Our target was a transglycosylase SLT domain-containing protein from Rhodococcus, possibly a single domain of it: MGDHADLAAGQIPPEFEKWLPLSAAQCRELCPAILAAQLKQESGFTVGLTSPSGAQGYAQFLPGTWASYGYPVDEAGQVTGPAGAGDPNDVGDAVMAQGRYNCAVADTLRPGIESGAISGDPVALMLAGYNAGPGAVQQFGGTPPYAETQNYVTTITGTAAAYDLAR

Our starting binder was this nanobody: QVQLVESGGGLVQAGGTLKLSCAASGSMAGLLPLAWYRQAPGKQRELVASILTERLTIYADSVKGRFTISKDNAENTLYLRMNSLKPEDTAVYYCKALDFGYFEDTNYWGQGTQVTVSS

Co-folded model of the target and the binder:
């Protein structure tokens, strides 16, 4: 995924547009198109969602994950309170946490990718870890053989590519 | 399946320095976030410092500029270097690691190490 901040007009609700580049800057594996595609897959940009498994908000965080990565942020994306005190239904809090957790997953997987113990594209593996937990990616040495996770990765990477081309 | 063991606590005079260690069974390289918490007598357990990503650490306001969290993946150990200690830092210090799973997360806590700061 290139270093593109531009997204096609009208494909992303306007309230998300400022947060995508701020969040994508948190590590090199992210770009605004990947974050946008992930949000579309997770919630369709819909406020107030709770999945059957208890995942919450725009980026569909499980409560335990939110307790660790769900910080309240100001308009510049700077943390303003303790972990877990953010609102998964606030756009800024959710998108910054989305990037933060993706980057933690990418960091967790990087040693195995570099050694060859984990095979695959680092961005695809990061997305797999976001969906299935990074431990599953480590255990299987790549995207786990879970239909949901494989579809998650394929859909997000495909959607992100379309966002880049539409500019 | 991950066990955490803290060490390095003890009695120290105000203004002193301690370095806490948290040794893990199994590889710590694959676990984020990693954190130190503390619990003073009669108080709730509070976050002291956390490594959220390779480029992001968070500190409680009360310890910013005095404490440094770090990890050594080769030694499989998390550290907390505590400088300019104050009596208010007296607490049991706990290491925490979190293993995120598909449906639920697993929290790993150490048993704690006592830090006592005399005035």
């Amino acid at each position: 995924m290139g270093d593109h901040a531009d997204l096609a007009a009208g494909q992303i609700p306007p309230e998300f547009e400022k947060w995508l580049p701020l969040s994508a800057a948190q590590c090199r594996e992210l770009c605004p198109a990947i974050l946008a595609a992930q949000l579309k897959q997770e919630s369709g940009f819909t406020v107030g969602l709770t999945s059957p498994s208890g995942a919450q908000g725009y980026a569909q965080f499980l409560p335990g994950t939110w307790a660790s990565y769900g910080y309240p942020v100001d308009e510049a994306g700077q943390v303003t309170g303790p972990a877990g005190a953010g609102d998964p239904n606030d756009v800024g809090d959710a998108v910054m946490a989305q990037g933060r957790y993706n980057c933690a997953v990418a960091d967790t997987l990087r040693p195995g990718i570099e050694s060859g113990a984990i095979s695959g594209d680092p961005v695809a593996l990061m997305l797999a870890g976001y969906n299935a937990g990074p431990g599953a990616v480590q255990q299987f040495g790549g995207t786990p053989p879970y239909a949901e996770t494989q579809n998650y990765v394929t859909t997000i990477t495909g959607t992100a590519a379309a966002y880049d081309l539409a500019r | 399946q991950v066990q955490l063991v803290e060490s390095g606590g003890g009695l120290v005079q105000a203004g002193g320095t301690l370095k806490l260690s948290c040794a893990a069974s199994g590889s710590m390289a694959g676990l984020l976030p990693l954190a130190w918490y503390r619990q003073a007598p009669g108080k709730q357990r509070e976050l002291v410092a956390s490594i959220l990503t390779e480029r992001l650490t968070i500190y409680a306001d009360s310890v910013k500029g005095r404490f440094t969290i770090s990890k050594d993946n080769a030694e499989n150990t998390l550290y907390l270097r505590m400088n300019s200690l104050k009596p208010e830092d007296t607490a049991v210090y706990y290491c925490k690691a979190l293993d995120f799973g598909y449906f639920e997360d697993t929290n790993y806590w150490g048993q704690g190490t006592q830090v006592t700061v005399s005035s």

The site was mostly helical. The binder's CDR1 lay against target S68, Y69 and A104, CDR2 reached target Y71 and the helix from R100 to D107, and CDR3 met target T65, Y101 and A132. Residues are numbered sequentially along each chain, not by an antibody scheme. Every structure and every effect on binding was a computer model's judgment of the interface, and none was measured. Each candidate was built on the best design so far, the current lead, and compared with it.

We begin with E54->H in CDR2. With this swap in the binder, its affinity for the target was predicted to fall. The glutamate had rested against target D107 and formed a backbone hydrogen bond with it, placing like charges close together. Histidine removed that charge, yet the model could no longer place the binder reliably, so there were no new contacts to explain the loss.

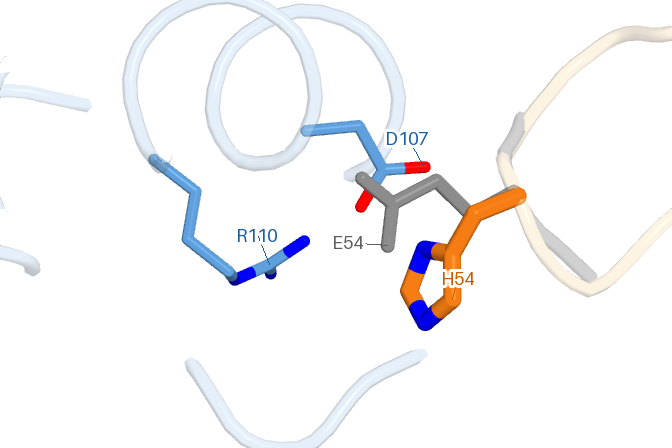
Here is E54->H beside target D107 and R110, with the old side chain gray, the new one orange and the target's residues blue. Each close-up shows one of several predicted models, with close polar atoms joined by dashes; only those that persist from model to model count as bonds in the text.

The next candidate was E54->A. As long as alanine was included, the binder was expected to underperform the current lead. Again, no trustworthy pose emerged. With both a ring and a methyl group falling short, glutamate seemed to contribute something that outweighed any repulsion from target D107.

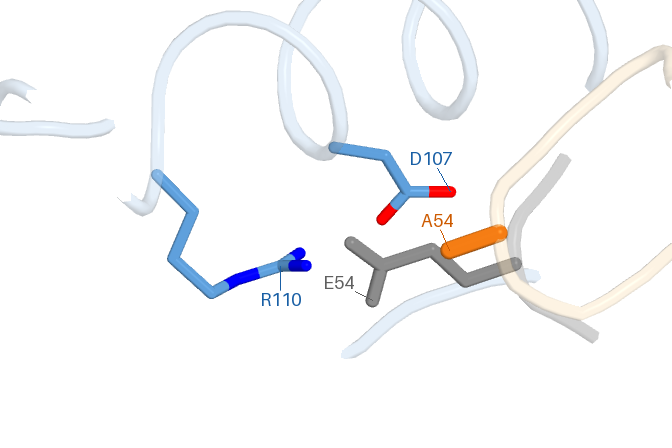
This is E54->A, with target D107 and R110.

Then came G30->S/P33->S in CDR1. Computed binding strength was far higher than for the current lead, and both swaps were carried forward. Binder P33 had simply leaned on target S68 and Y69. Serine stayed against Y69 while adding a hydrogen bond to S68 and a backbone hydrogen bond to Y69. Position 30 only grazed the target before and after.

Nearby, binder A29 gained a backbone hydrogen bond to target Q138, and binder L32 reached target Y101 and P134, although binder F100 left target T65 and Y69. Serine offers a hydroxyl and a backbone NH that proline lacks, which plausibly helped, but neither swap was tested alone.

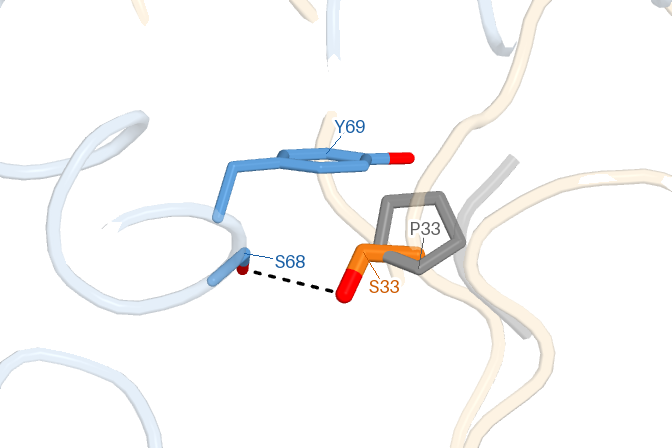
The P33->S swap is shown with target S68 and Y69.

The A29->S/T53->R candidate was predicted to show far weaker binding than the current lead. Binder A29 had bonded to target Q138, and binder T53 had nestled against target R100, C103 and A104. The candidate had no dependable pose. A long, positive arginine might have crowded that helix and repelled R100, though the serine could also have contributed.

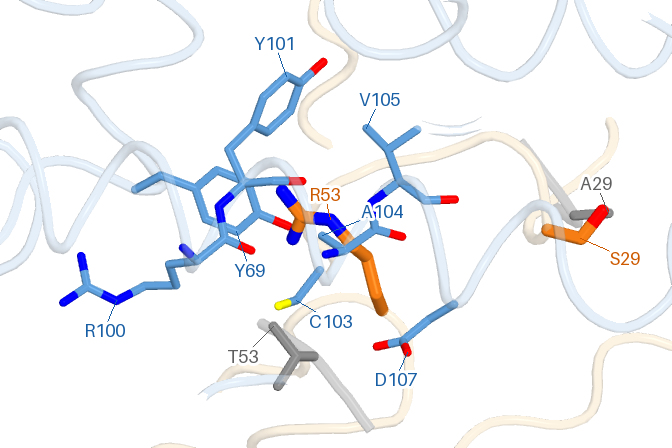
Here A29->S/T53->R is laid onto the earlier design's pose, near target R100, C103, A104 and D107.

With L32->Y/L98->T, the binder's modelled affinity fell sharply. Binder L32 had packed against target Y101, A104 and P134, and binder L98 against target T65 and Y69. The new arrangement was too uncertain to read. Tyrosine may have been too bulky, or threonine too short and polar, to replace leucine's packing.

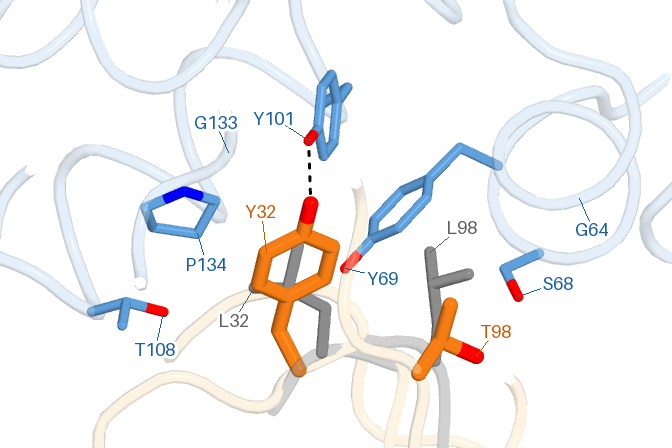
We see L32->Y/L98->T among target residues including S68, Y69, Y101 and P134.

Next was G101->P/Y102->F in CDR3. With this pair included, the binder was expected to outbind the current lead, and it took over that role. Binder residue 101 still only brushed target A132. Phenylalanine preserved the tyrosine's backbone hydrogen bond with target A132 and its packing on target Y146. The gain appeared next door, where binder F103 settled onto those same residues. Proline may have stiffened the loop in a useful shape, or shedding the hydroxyl may have eased packing; the two effects were not separated.

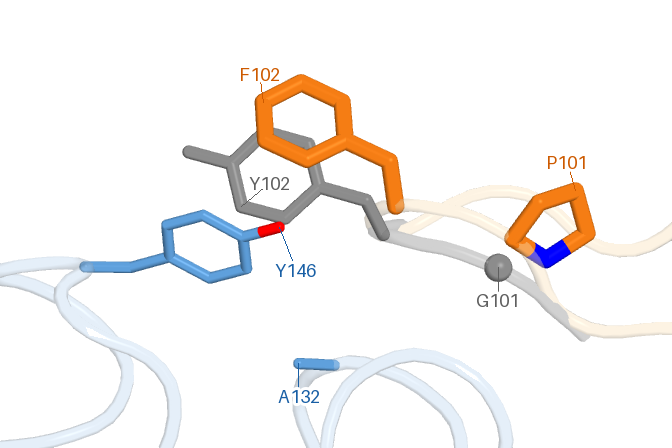
This view shows G101->P/Y102->F with target A132 and Y146.

For A29->D, predicted binding strength seemed level with the current lead, so alanine stayed. In that lead, binder A29 only skimmed target T108 and Q138, whereas aspartate made a backbone hydrogen bond to Q138. Alanine had made such a bond earlier, which suggested that it needed no special side chain.

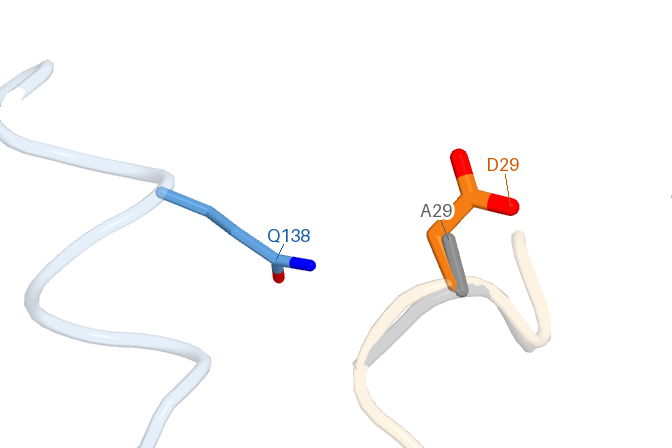
The A29->D swap appears beside target Q138.

The A29->H/S33->L candidate was expected to bind more weakly than the current lead. Histidine scarcely reached target Q139, while leucine held no stable contact, giving up serine's hydrogen bonds to target S68 and Y69. Neighbors shifted too: binder L32 traded target A104 for T108, and binder F100 traded target L62 and A132 for T65. The missing serine bonds were a likely cause, though not an isolated one.

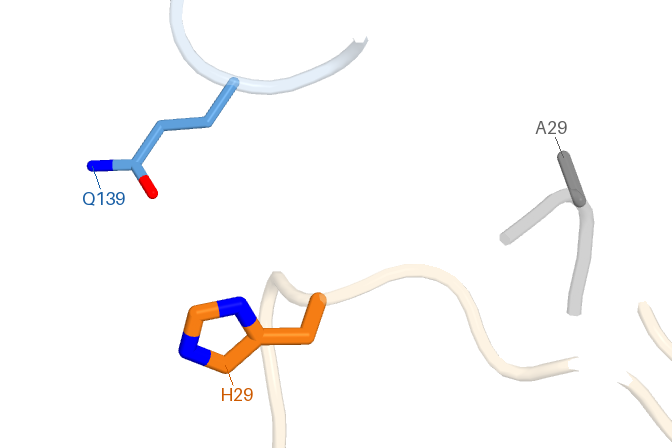
Here is A29->H near target Q139, with the old binder laid onto the new pose.

When the binder carried L98->H/P101->L, its computed affinity dropped. Histidine stayed on target T65 and hydrogen-bonded to it, but packed on target S68 in place of Y69. The new leucine touched target G135, and the backbone hydrogen bond to target Y69 passed from binder S33 to L32. The added contacts perhaps failed to repay the loss of nonpolar packing on Y69, or of proline's rigidity.

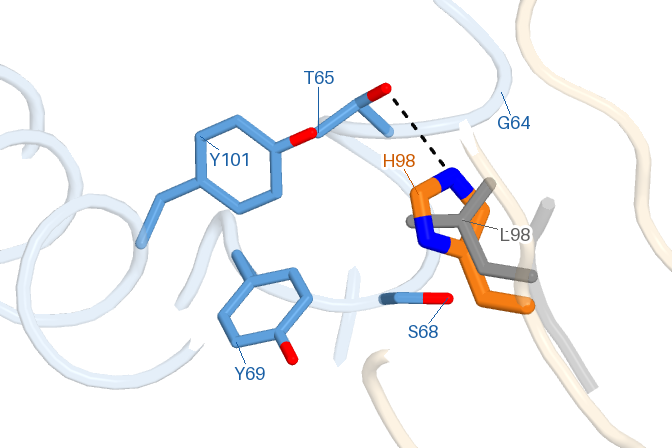
The L98->H swap is drawn with target G64, T65, S68, Y69 and Y101.

With R55->M included, the binder was predicted to track the current lead closely, and the swap was not kept. Arginine had made only glancing contact with target A25, Q26 and C27, and methionine made none that lasted. Binder F100 moved from target A132 to P134, and binder P101 gained a backbone hydrogen bond with target A136. Position 55 apparently carried little of the interface.

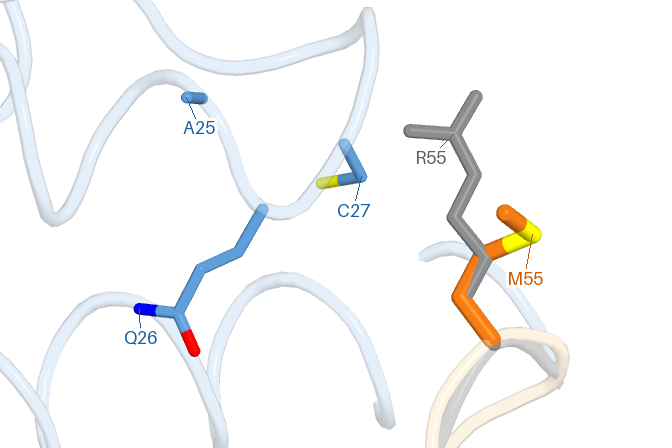
This is R55->M, with target A25, Q26 and C27.

Modelled binding strength for E54->R/L56->D was far lower than for the current lead. By now, binder E54 had a salt bridge with target R110 alongside its contacts with D107, and binder L56 lay on target R100. The candidate could not be placed with confidence. Reversing the charge at 54 would presumably repel R110, while aspartate at 56 would offer less nonpolar surface, and either could have mattered.

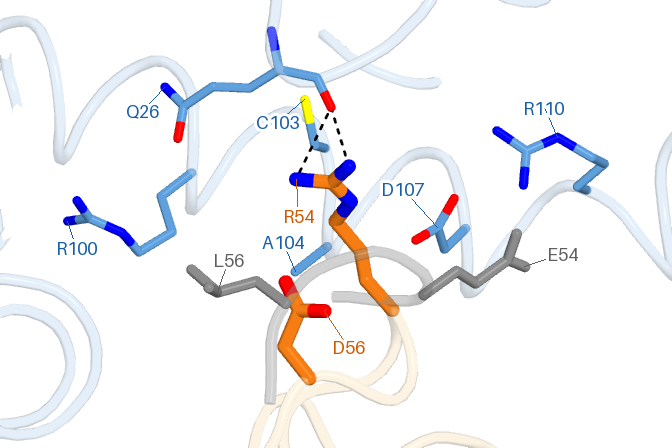
We see E54->R/L56->D with target residues including R100, D107 and R110.

Back in CDR1, the L32->M candidate was predicted to show stronger binding than the current lead, and it became the new one. Methionine retained leucine's packing on target Y101, A104 and P134 and also reached V105. Its longer, unbranched side chain probably fitted this nonpolar patch more fully. CDR3 adjusted as well: binder F100 moved from target A132 to P134, and binder F100 and P101 formed backbone hydrogen bonds with target G135 and A136, respectively.

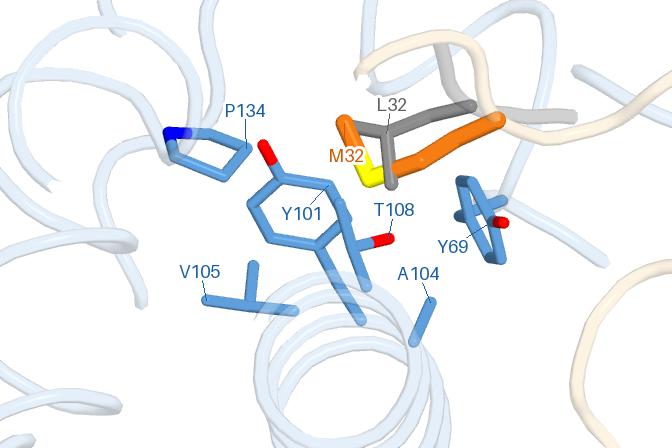
The L32->M swap sits among target residues including Y101, A104, V105 and P134.

With T53->Q in the binder, affinity was expected to fall steeply. Glutamine kept target A104 and both touched and hydrogen-bonded to target T108, but it let go of R100 and C103. Binder S33 and L52 lost their backbone hydrogen bonds to target Y69, although binder M32 gained one and binder R55 found a salt bridge with target D107. The longer side chain seemed to have nudged both loops out of their seating.

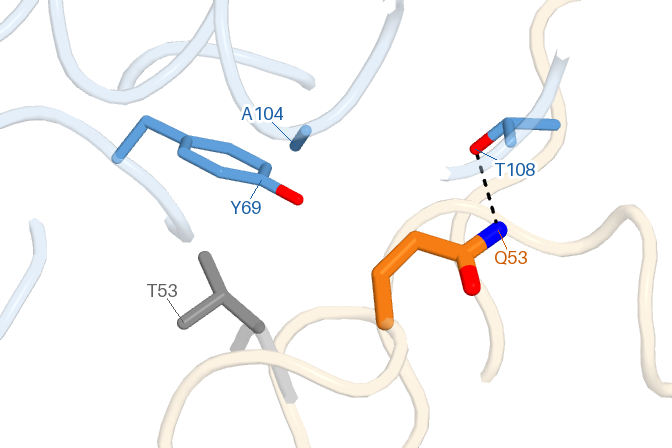
Here is T53->Q with target Y69, A104 and T108, the old binder laid onto the new pose.

As long as M32->V/F100->H was included, the binder was predicted to trail the current lead by a wide margin. Valine merely brushed the patch that methionine had filled. Histidine stayed on target Y101 and G133 but lost L62, P134 and the backbone bond with G135. Binder P101 and F102 also came away from target A136. Shortening one side chain and making the other polar probably loosened neighboring parts of the interface.

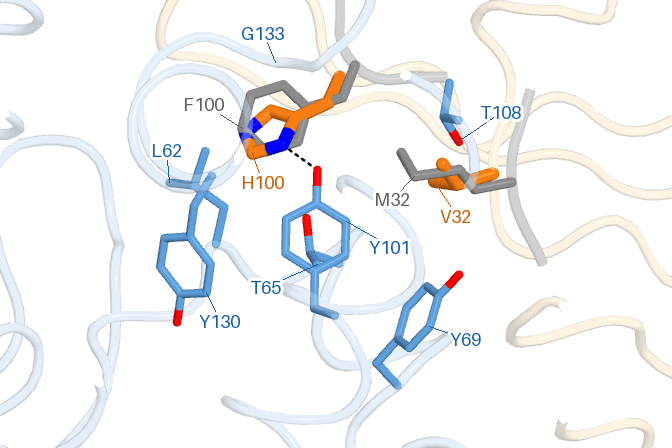
This view shows M32->V/F100->H with target residues including L62, Y69, Y101 and G133.

For M32->V/E54->N, computed binding strength was far below that of the current lead. Valine packed only on target Y101. Asparagine kept the contacts with target D107 and removed the like-charge pairing, but forfeited the salt bridge with target R110. The backbone bonds from binder CDR3 to target G135 and A136 disappeared too. Both swaps gave something up, so neither could take sole blame.

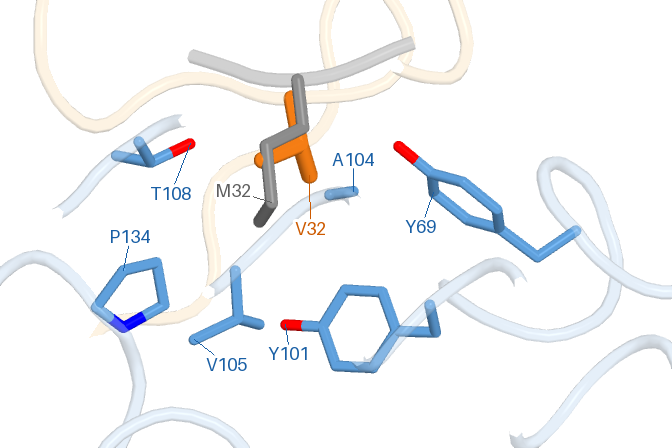
The M32->V swap is shown with target Y69, Y101, A104, V105, T108 and P134.

On its own, F100->H was expected to give weaker binding than the current lead. Histidine hydrogen-bonded to target Y101 and touched G133, but lacked phenylalanine's packing on L62, Y101 and P134 and its backbone bond with G135. A polar contact apparently could not replace that broad coverage. The loss was milder than with M32->V/F100->H, suggesting that valine had added a cost of its own.

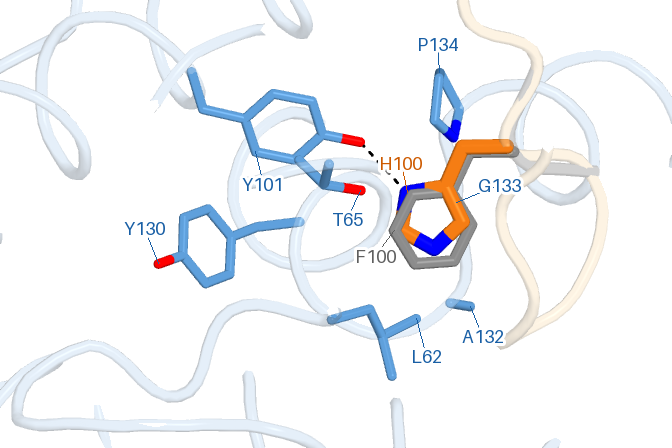
Here is F100->H amid target residues including L62, Y101, G133 and P134.

When the binder carried L56->S/D105->E, its predicted affinity fell a long way. Serine lost leucine's hold on target R100. Binder D105 had hydrogen-bonded to the backbone of target G64 and T65 and to the T65 side chain; glutamate remained at L62 and G64 but lost T65. Binder N107 also lost its bonds to target G64 and S68. An extra methylene may have misplaced the carboxylate, although the serine could have shared responsibility.

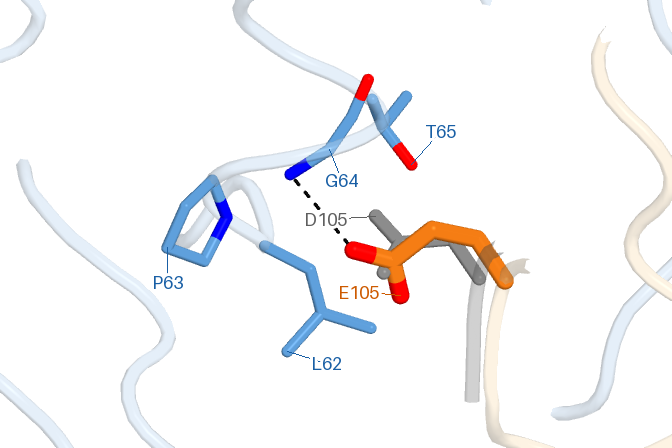
The D105->E swap appears with target L62, P63, G64 and T65.

With D105->Y included, the binder was expected to fall far short of the current lead. Like glutamate, tyrosine kept target L62 and G64 but lost T65, and binder N107 again lost its hydrogen bonds. This time the swap stood alone. Since both larger residues broke the same network, the target's helix seemed to need a short hydrogen-bond acceptor here.

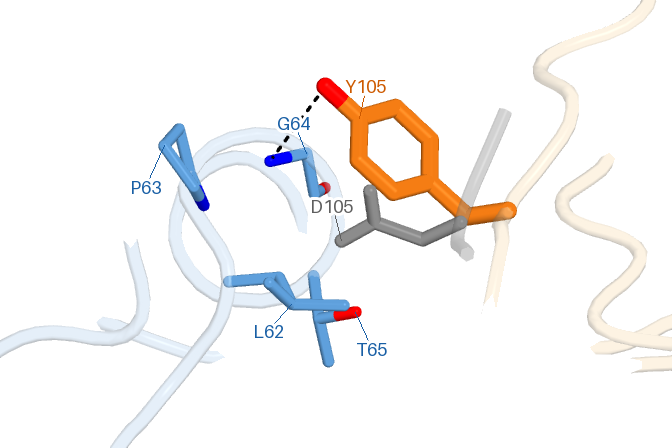
This is D105->Y, with target L62, P63, G64 and T65.

The best design overall carried G30->S/L32->M/P33->S/G101->P/Y102->F. It had a confidently modelled interface and was predicted to bind far better than the start: QVQLVESGGGLVQAGGTLKLSCAASGSMASLMSLAWYRQAPGKQRELVASILTERLTIYADSVKGRFTISKDNAENTLYLRMNSLKPEDTAVYYCKALDFPFFEDTNYWGQGTQVTVSS

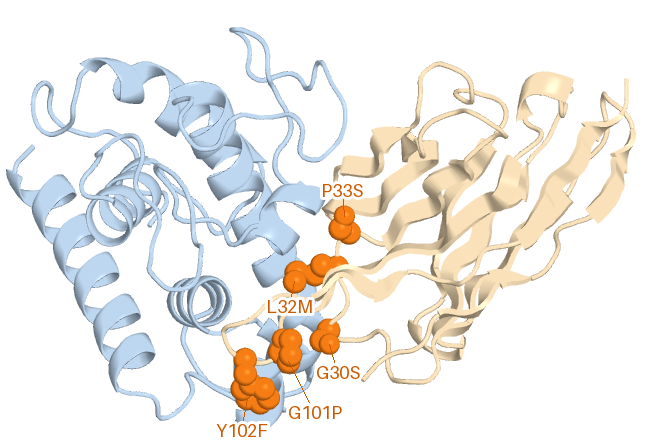
The whole final complex shows the target in pale blue and the binder in pale orange, with side chains that differ from the start as orange spheres.

So what did this target want from a binder? In CDR1, the predictions favored a long, flexible, nonpolar methionine at 32, against target Y101, A104, V105 and P134. They also favored serines at 30 and 33, introduced together, with 33 bonding to target Y69. In CDR2, they preferred a compact threonine at 53 and glutamate at 54 near target R110, while binder L52 and L56 packed on target Y69, Y71 and R100.

In CDR3, they favored phenylalanine at 100, the P101 and F102 pair with binder F103 on target A132 and Y146, and a short aspartate at 105 facing target G64 and T65. Binder L98 and N107 supported that same helix, whereas binder positions 29 and 55 each tolerated a lone swap.

The predictions argued against lengthening 53 or 105, shrinking 32, making 100 polar or removing the acid at 54. They also warned against trading well-fitted packing for a new hydrogen bond.